# A nanobody interface with a Pikeienuella piscinae channel

The target is a mechanosensitive ion channel from Pikeienuella piscinae, possibly a single domain of it.

Target sequence: MPFSSMGTVQNHSRDWVKIKFTFHVPVETDVEKVRKLVKRVGVELLEDPELEGKFIEPMKSQGAVAIKGQSFEIGVKYMCKPGQQFTIRRKAYAALQQAFRNNGIELHRPSITLDSGDPLGVAPG

Starting nanobody, numbered sequentially along the chain: QVQLVESGGGLVQAGGSLRLSCAASRRTSSISAMAWFRQAPGKEREFVAKINWVIDRTTYGDSVKGRFTISRDKGKNTVYLQMDSLKPEDTAVYYCAARTIYSEYYGLEGFDYWGQGTQVTVSS

Predicted structure:
């Protein structure tokens, strides 16, 4: 999948779950265009009847969160009611893939790193 | 830049049907939603129907539910409004509207591009 989970933050004593995920684009990509596209898709997803009432904060881009080789790593986040994050993820991935295809945004394939066991600092303890 | 051209308006008897078309002049797939609004003389502009191109969802104003159907031809960047069981109260200028992924209005109700309108008149 071109999208990678960056981490999940949950507060089990509260009624929310924050989800973050990433994808990669070539370094020559117009990152502001990507940010606007992700935000627009996030707003349009609010009309999906299967997602009604599930978002606490709509999906939006965090912008480039890292440069990895010859790509920008783009962060995306949303906040939802507990248990709803997987339905939202499925719909968001499908909508983003189609939107990127339709607007000429190329997704970089993930690089396979042969260095095993060096995590990128995902998920704070 | 998007230019919208409506067609299909005219005079029809109550109970009859009309089909409105709205063609967008740009061939890009940047459109994220298209909608129809209407305005009768002396009244505020009223939402009629919308099609969300990102999720393929249609939405209708209460006064037209069950009588009007919005649809699109993605290959031609064209949206249609099929209006059945027309009533004299449907008499208005009908406007096509659109927003793109670049629209500065970020809500679900805002549209940046508007056509010049087409008259629909329903006689009793």
């Amino acid at each position: 999948m071109p999208f990678s989970s960056m981490g999940t933050v949950q507060n089990h004593s509260r009624d929310w779950v924050k989800i973050k995920f990433t994808f990669h684009v070539p370094v020559e990509t117009d990152v502001e265009k990507v940010r606007k596209l992700v935000k627009r898709v996030g707003v349009e997803l609010l009309e999906d009847p299967e997602l009604e009432g599930k978002f606490i904060e709509p999906m939006k881009s965090q912008g480039a969160v890292a440069i990895k080789g010859q790509s920008f790593e783009i962060g995306v986040k949303y906040m939802c009611k507990p248990g709803q994050q997987f339905t939202i993820r499925r719909k968001a991935y499908a909508a983003l893939q189609q939107a990127f295809r339709n607007n000429g945004i190329e997704l970089h394939r993930p690089s396979i790193t042969l260095d095993s066991g060096d995590p990128l600092g995902v998920a704070p303890g | 830049q998007v230019q919208l051209v409506e067609s299909g308006g005219g005079l029809v008897q109550a109970g009859g049907s009309l089909r409105l078309s709205c063609a967008a002049s740009r061939r890009t797939s940047s459109i994220s939603a298209m909608a129809w609004f209407r305005q009768a003389p002396g009244k505020e502009r009223e939402f009629v129907a919308k099609i969300n191109w990102v999720i393929d969802r249609t939405t209708y104003g209460d006064s037209v539910k069950g009588r009007f159907t919005i649809s699109r031809d993605k290959g031609k960047n064209t949206v249609y409004l099929q209006m059945d069981s027309l009533k004299p109260e449907d008499t208005a200028v009908y406007y096509c509207a659109a927003r793109t992924i670049y629209s500065e209005y970020y809500g679900l109700e805002g549209f940046d591009y508007w056509g010049q309108g087409t008259q629909v008149t329903v006689s009793s």

All structures and shifts in binding described here come from computation, not experiment.

## The CDR loops around target E44

The first mutant, R99Y/G107F, underperforms badly in silico. In CDR3 of the starting nanobody, R99 forms a salt bridge with target E44 despite lying near the like-charged R40, while G107 just grazes target R40 and V43. The mutant cannot be placed on the target with confidence. Lost charge pairing or crowding by the new rings could each be responsible, and the starting sequence remains the working design.

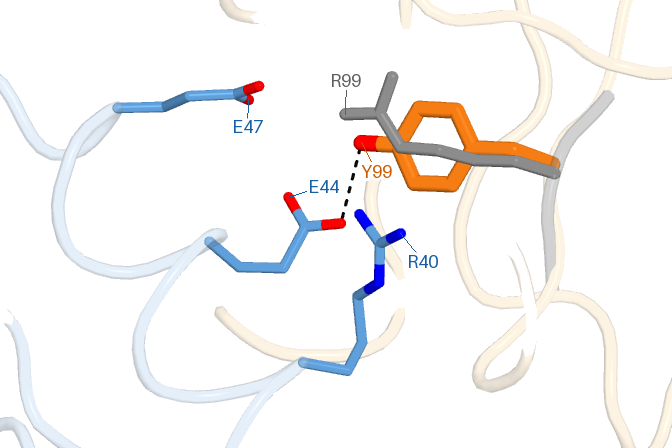
R99Y is shown with target R40, E44 and E47, with the old side chain gray, the new one orange and target residues blue. In every panel, a dashed line is a polar contact in that particular model; only those that persist from model to model count as bonds in the text.

With V54I/R57Y in CDR2, predicted affinity rises. Binder V54 rests against target E44, and the longer isoleucine also reaches V41, plausibly adding hydrophobic burial. Y57 lies against target E47 and P49 as the arginine did, now offering a flat ring of the kind that often suits proline. Binder Y102 loses its contact with target K33. The share of each change is unknown, and both enter the working design.

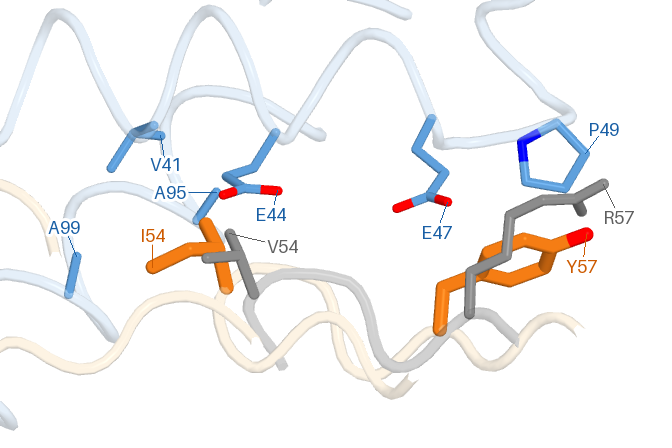
V54I and R57Y are shown with target V41, E44, E47, P49, A95 and A99.

S29N/A33F, in CDR1, is computed to be strongly unfavorable. In the working design, S29 only brushes target N102 and N103, and A33 is at the fringe of target E44. No reliable binding geometry emerges for the mutant, which is set aside. A phenylalanine may be too bulky so near E44, although the asparagine could also contribute.

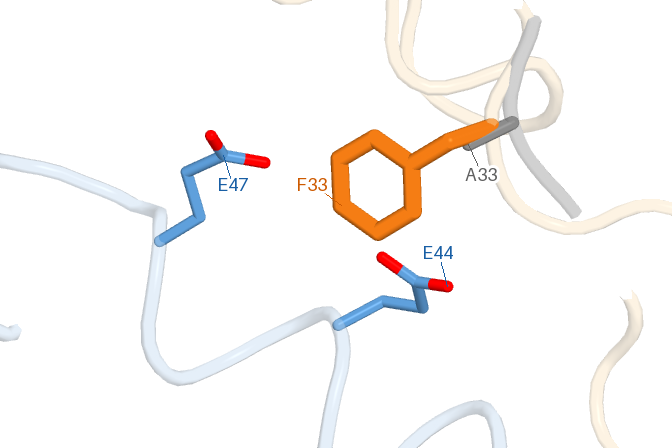
A33F is shown with target E44 and E47, with the mutant laid onto the earlier design's pose.

## CDR2 and the neighboring CDR3

D56N leaves predicted affinity essentially unchanged. Binder D56 hydrogen-bonds to target Q98, and asparagine, a neutral residue of similar shape, does the same. The negative charge therefore seems dispensable for this contact. The working design keeps the aspartate.

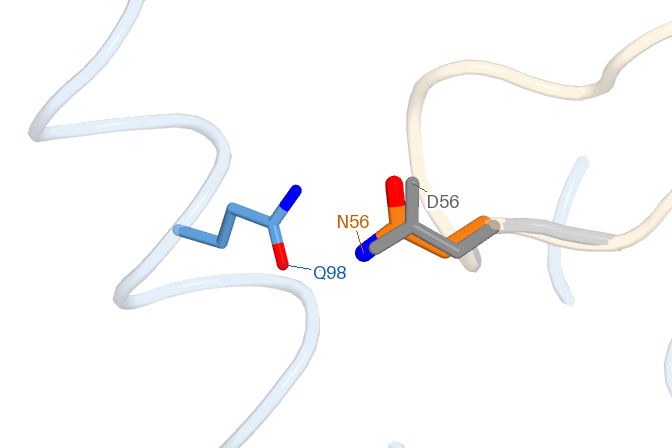
D56N is shown with target Q98.

I54L gives a much poorer predicted binder. Leucine retains the contacts of isoleucine with target V41 and E44 and adds A99, but other interactions give way. Binder N52 loses its hydrogen bond to the E44 backbone, I55 leaves target E47, and L108 leaves target L46. Valine and isoleucine both branch at the β-carbon, whereas leucine branches farther out, and that difference may displace the surrounding loops. I54 stays.

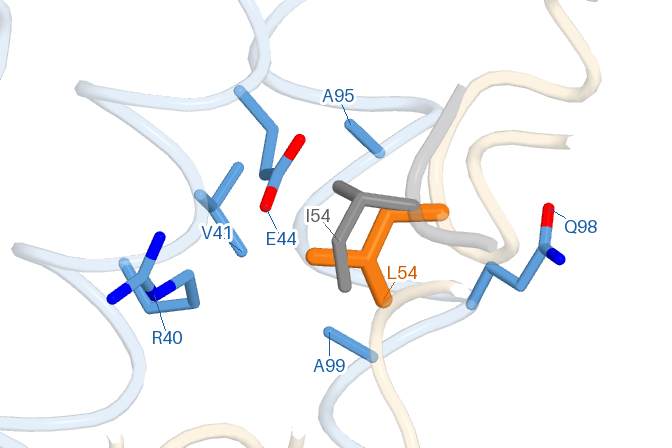
I54L is shown with target R40, V41, E44, A95, Q98 and A99.

The mutant D56N/Y106S outperforms the working design in silico and replaces it. Binder N56 now makes only glancing contact with target Q98 in place of a hydrogen bond. In CDR3, Y106 lay against target K39, while the small serine merely skims R40 and V43. Since D56N alone is neutral, Y106S is the likelier source of the gain. The thinner contacts do not explain it, though removing the ring may let the loop settle more comfortably.

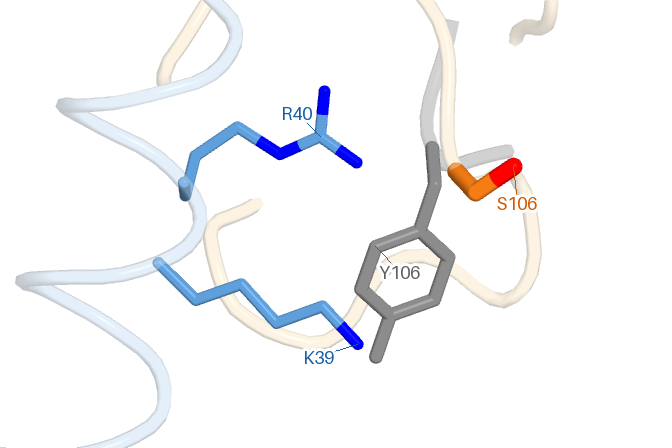
Y106S is shown with target K39 and R40.

Predicted affinity falls steeply with N56G/G107L, and the working design stands. Binder N56 has little contact with target Q98 to lose, but G107 now hydrogen-bonds to target R40 through its backbone. The mutant has no dependable modelled pose. As with the earlier phenylalanine, a large side chain at 107 may obstruct a close approach, although a glycine at 56 could also loosen CDR2.

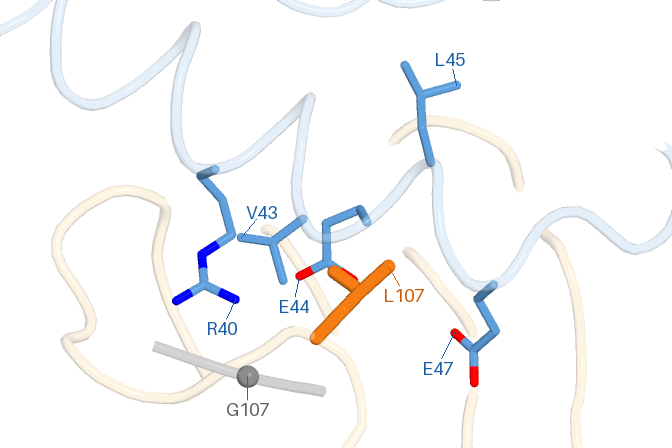
G107L is shown with target R40, V43, E44, L45 and E47, with the mutant laid onto the earlier design's pose.

W53F is computed to be favorable and joins the working design. This CDR2 tryptophan scarcely meets target Q98, and the phenylalanine has no persistent contact with the target at all. The contacts leave the gain unexplained; an indirect effect on the shape of the loop is one possibility.

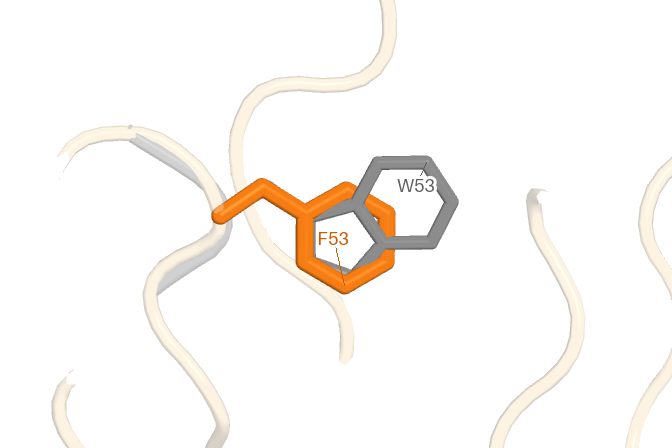
W53F is shown, with no target residue close enough to be drawn.

## Along the target helix from K33 to E47

Y105L makes a poorer predicted binder and is not adopted. This CDR3 position hydrogen-bonds to target R40 through its backbone, so leucine preserves the bond, and binder S103 gains a backbone bond to R40 as well. The decline is not evident from these contacts. The tyrosine may help support the loop's own conformation.

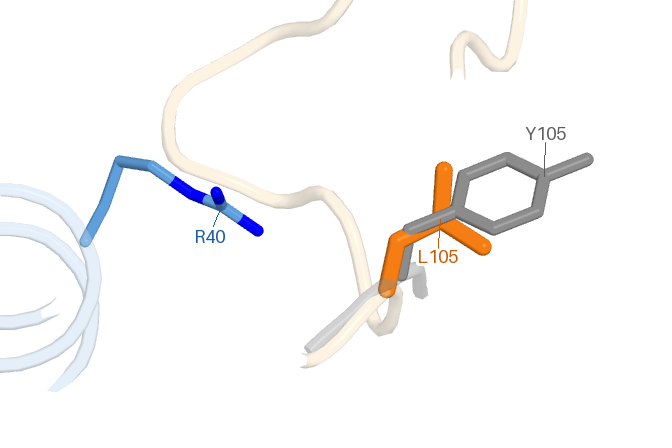
Y105L is shown with target R40.

K50V/Y102Q underperforms by a wide margin in silico. In the working design, K50 of CDR2 forms a salt bridge with target E47, and Y102 of CDR3 leans on target K36. The mutant finds no convincing position on the target and is dropped. Valine can neither reach nor neutralize the glutamate, which makes it a natural suspect, but the pair does not separate the two effects.

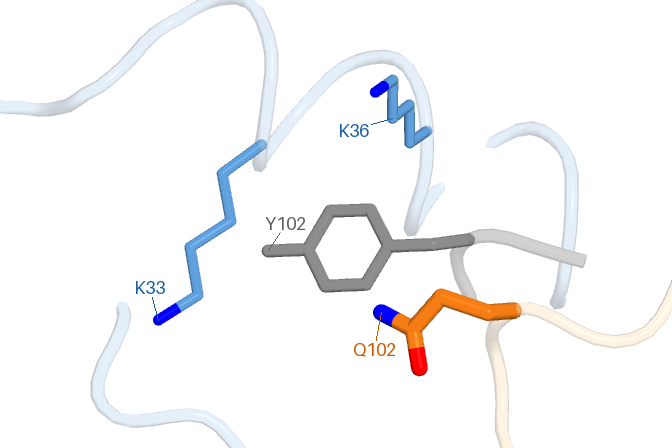
Y102Q is shown with target K33 and K36.

Y105L/L108N is computed to be roughly neutral. Binder L105 keeps the backbone bond to target R40, while N108 gives up the leucine's packing across target V43, E44, L46 and E47. Binder S32 also stops packing on E44, and Y57 on E47.

Polar contacts appear in exchange: binder R99 gains a salt bridge with E47, S103 bonds to R40 through its backbone, and the G107 backbone switches from R40 to E47. Because Y105L alone is unfavorable, L108N appears to compensate, perhaps through this rearrangement. The working design is unchanged.

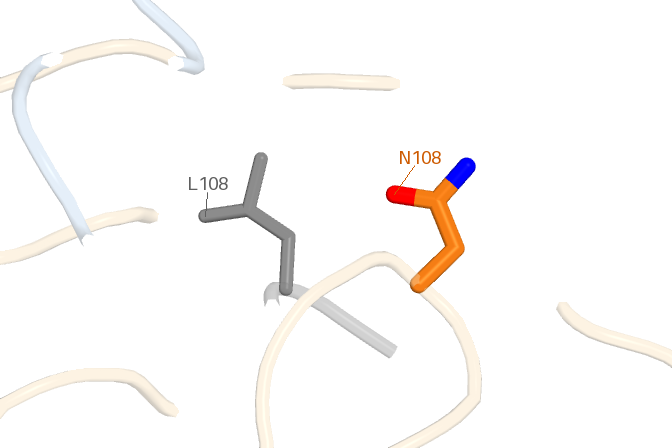
L108N is shown with the old binder laid onto the new pose and no target residue close enough to be drawn.

Predicted affinity holds about level with Y102Q/Y105I, so neither change is carried forward. Binder Q102 retains the tyrosine's contact with target K36, adds packing on K33 and hydrogen-bonds to the K33 backbone. I105 maintains the backbone bond to target R40. Elsewhere, the binder's S30 backbone bonds to target N103, and binder E104 pairs with K36. These additions bring no net gain, but the tolerance of Q102 here points further toward K50V as the cause of the earlier loss.

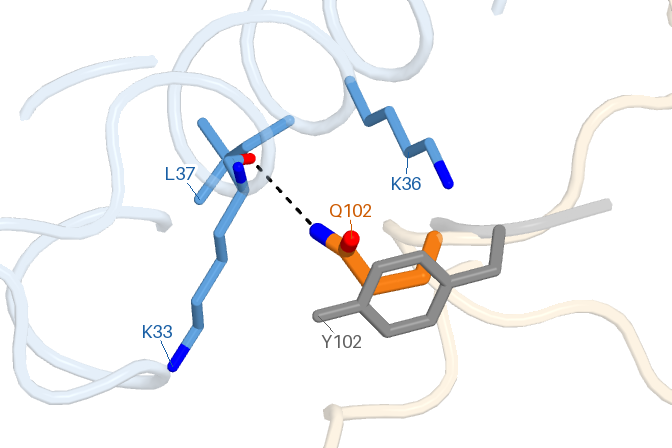
Y102Q is shown with target K33, K36 and L37.

## The side chains facing target R40 and E44

R99H is computed to be highly unfavorable, and the arginine stays. Binder R99 packs against target R40 and forms a salt bridge with E44, whereas histidine, shorter and mostly uncharged, hardly reaches E44. Binder S32 loses both its hydrogen bond and its packing with E44, and the backbone bond from G107 to R40 disappears while one from S103 appears. This single change suggests that the arginine both pairs with the glutamate and organizes nearby contacts.

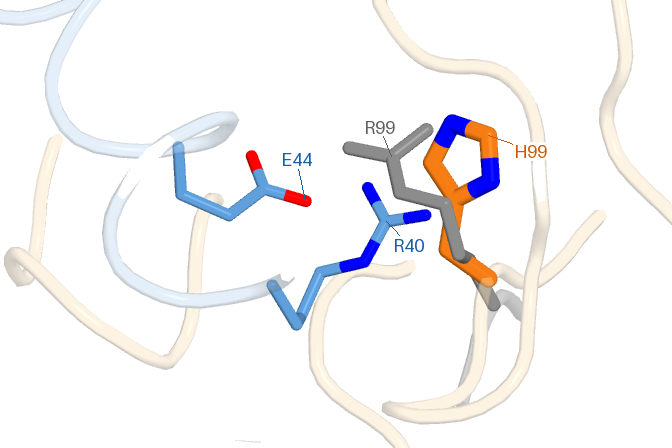
R99H is shown with target R40 and E44.

R99S/I101P is likewise a far poorer predicted binder and is discarded. Binder S99 makes no lasting contact with the target, and S32 again lets go of target E44. P101 still sits on target L37 and R40, as the isoleucine did. Binder K50 picks up a salt bridge to E44, the T100 backbone bonds to R40, and Y102 moves from target K36 to K33. These adjustments seem unable to replace the arginine, although proline may carry its own cost.

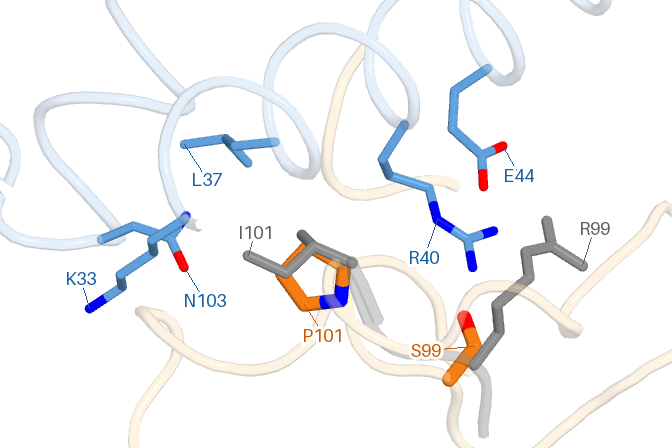
I101P and R99S are shown with target K33, L37, R40, E44 and N103.

With S32Y/G107Y, predicted affinity drops sharply, and the working design is retained. Binder S32 fits against target R40 and E44 and hydrogen-bonds to the latter, while the G107 backbone bonds to R40. No trustworthy complex is modelled once both become tyrosine. Crowding at either site is plausible. Every mutant that enlarges position 107 fares this way, though each carries a second change.

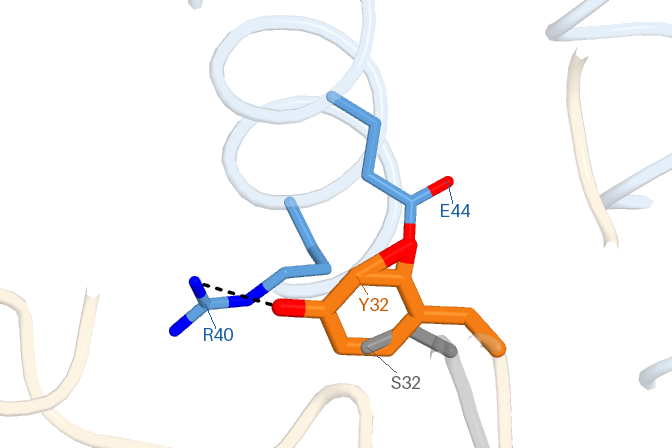
S32Y is shown with target R40 and E44.

## The interface as a whole

The best design overall carries W53F/V54I/D56N/R57Y/Y106S. It is a far better predicted binder than the starting nanobody, and its interface is modelled with confidence.

Final sequence: QVQLVESGGGLVQAGGSLRLSCAASRRTSSISAMAWFRQAPGKEREFVAKINFIINYTTYGDSVKGRFTISRDKGKNTVYLQMDSLKPEDTAVYYCAARTIYSEYSGLEGFDYWGQGTQVTVSS

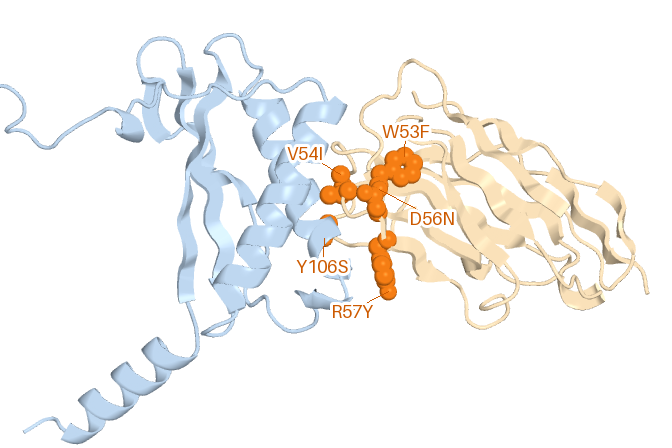
The final complex is shown with the target pale blue, the binder pale orange and the side chains that differ from the start as orange spheres.

The predictions favor a binder centered on target R40, E44 and E47. The glutamates call for long, positive side chains, with binder R99 facing E44 and K50 facing E47, supported by hydrogen bonds from the small polar S32 and N52. Target R40 is met by the binder's backbone at 105 and 107.

Around this polar center, the models favor a β-branched I54 against target V41, alongside Y57 on P49. Binder I55, I101 and L108 supply further nonpolar packing, although L108 can be traded for asparagine in at least one context. At the margins, the smaller F53 and probably S106 are preferred, and position 56 accepts aspartate or asparagine.

The predictions argue against replacing R99, and against leucine at 54 or, on its own, at 105. With less certainty, since these changes come only in pairs, they also disfavor losing the charge of K50 and adding bulk at 32, 33 or 107.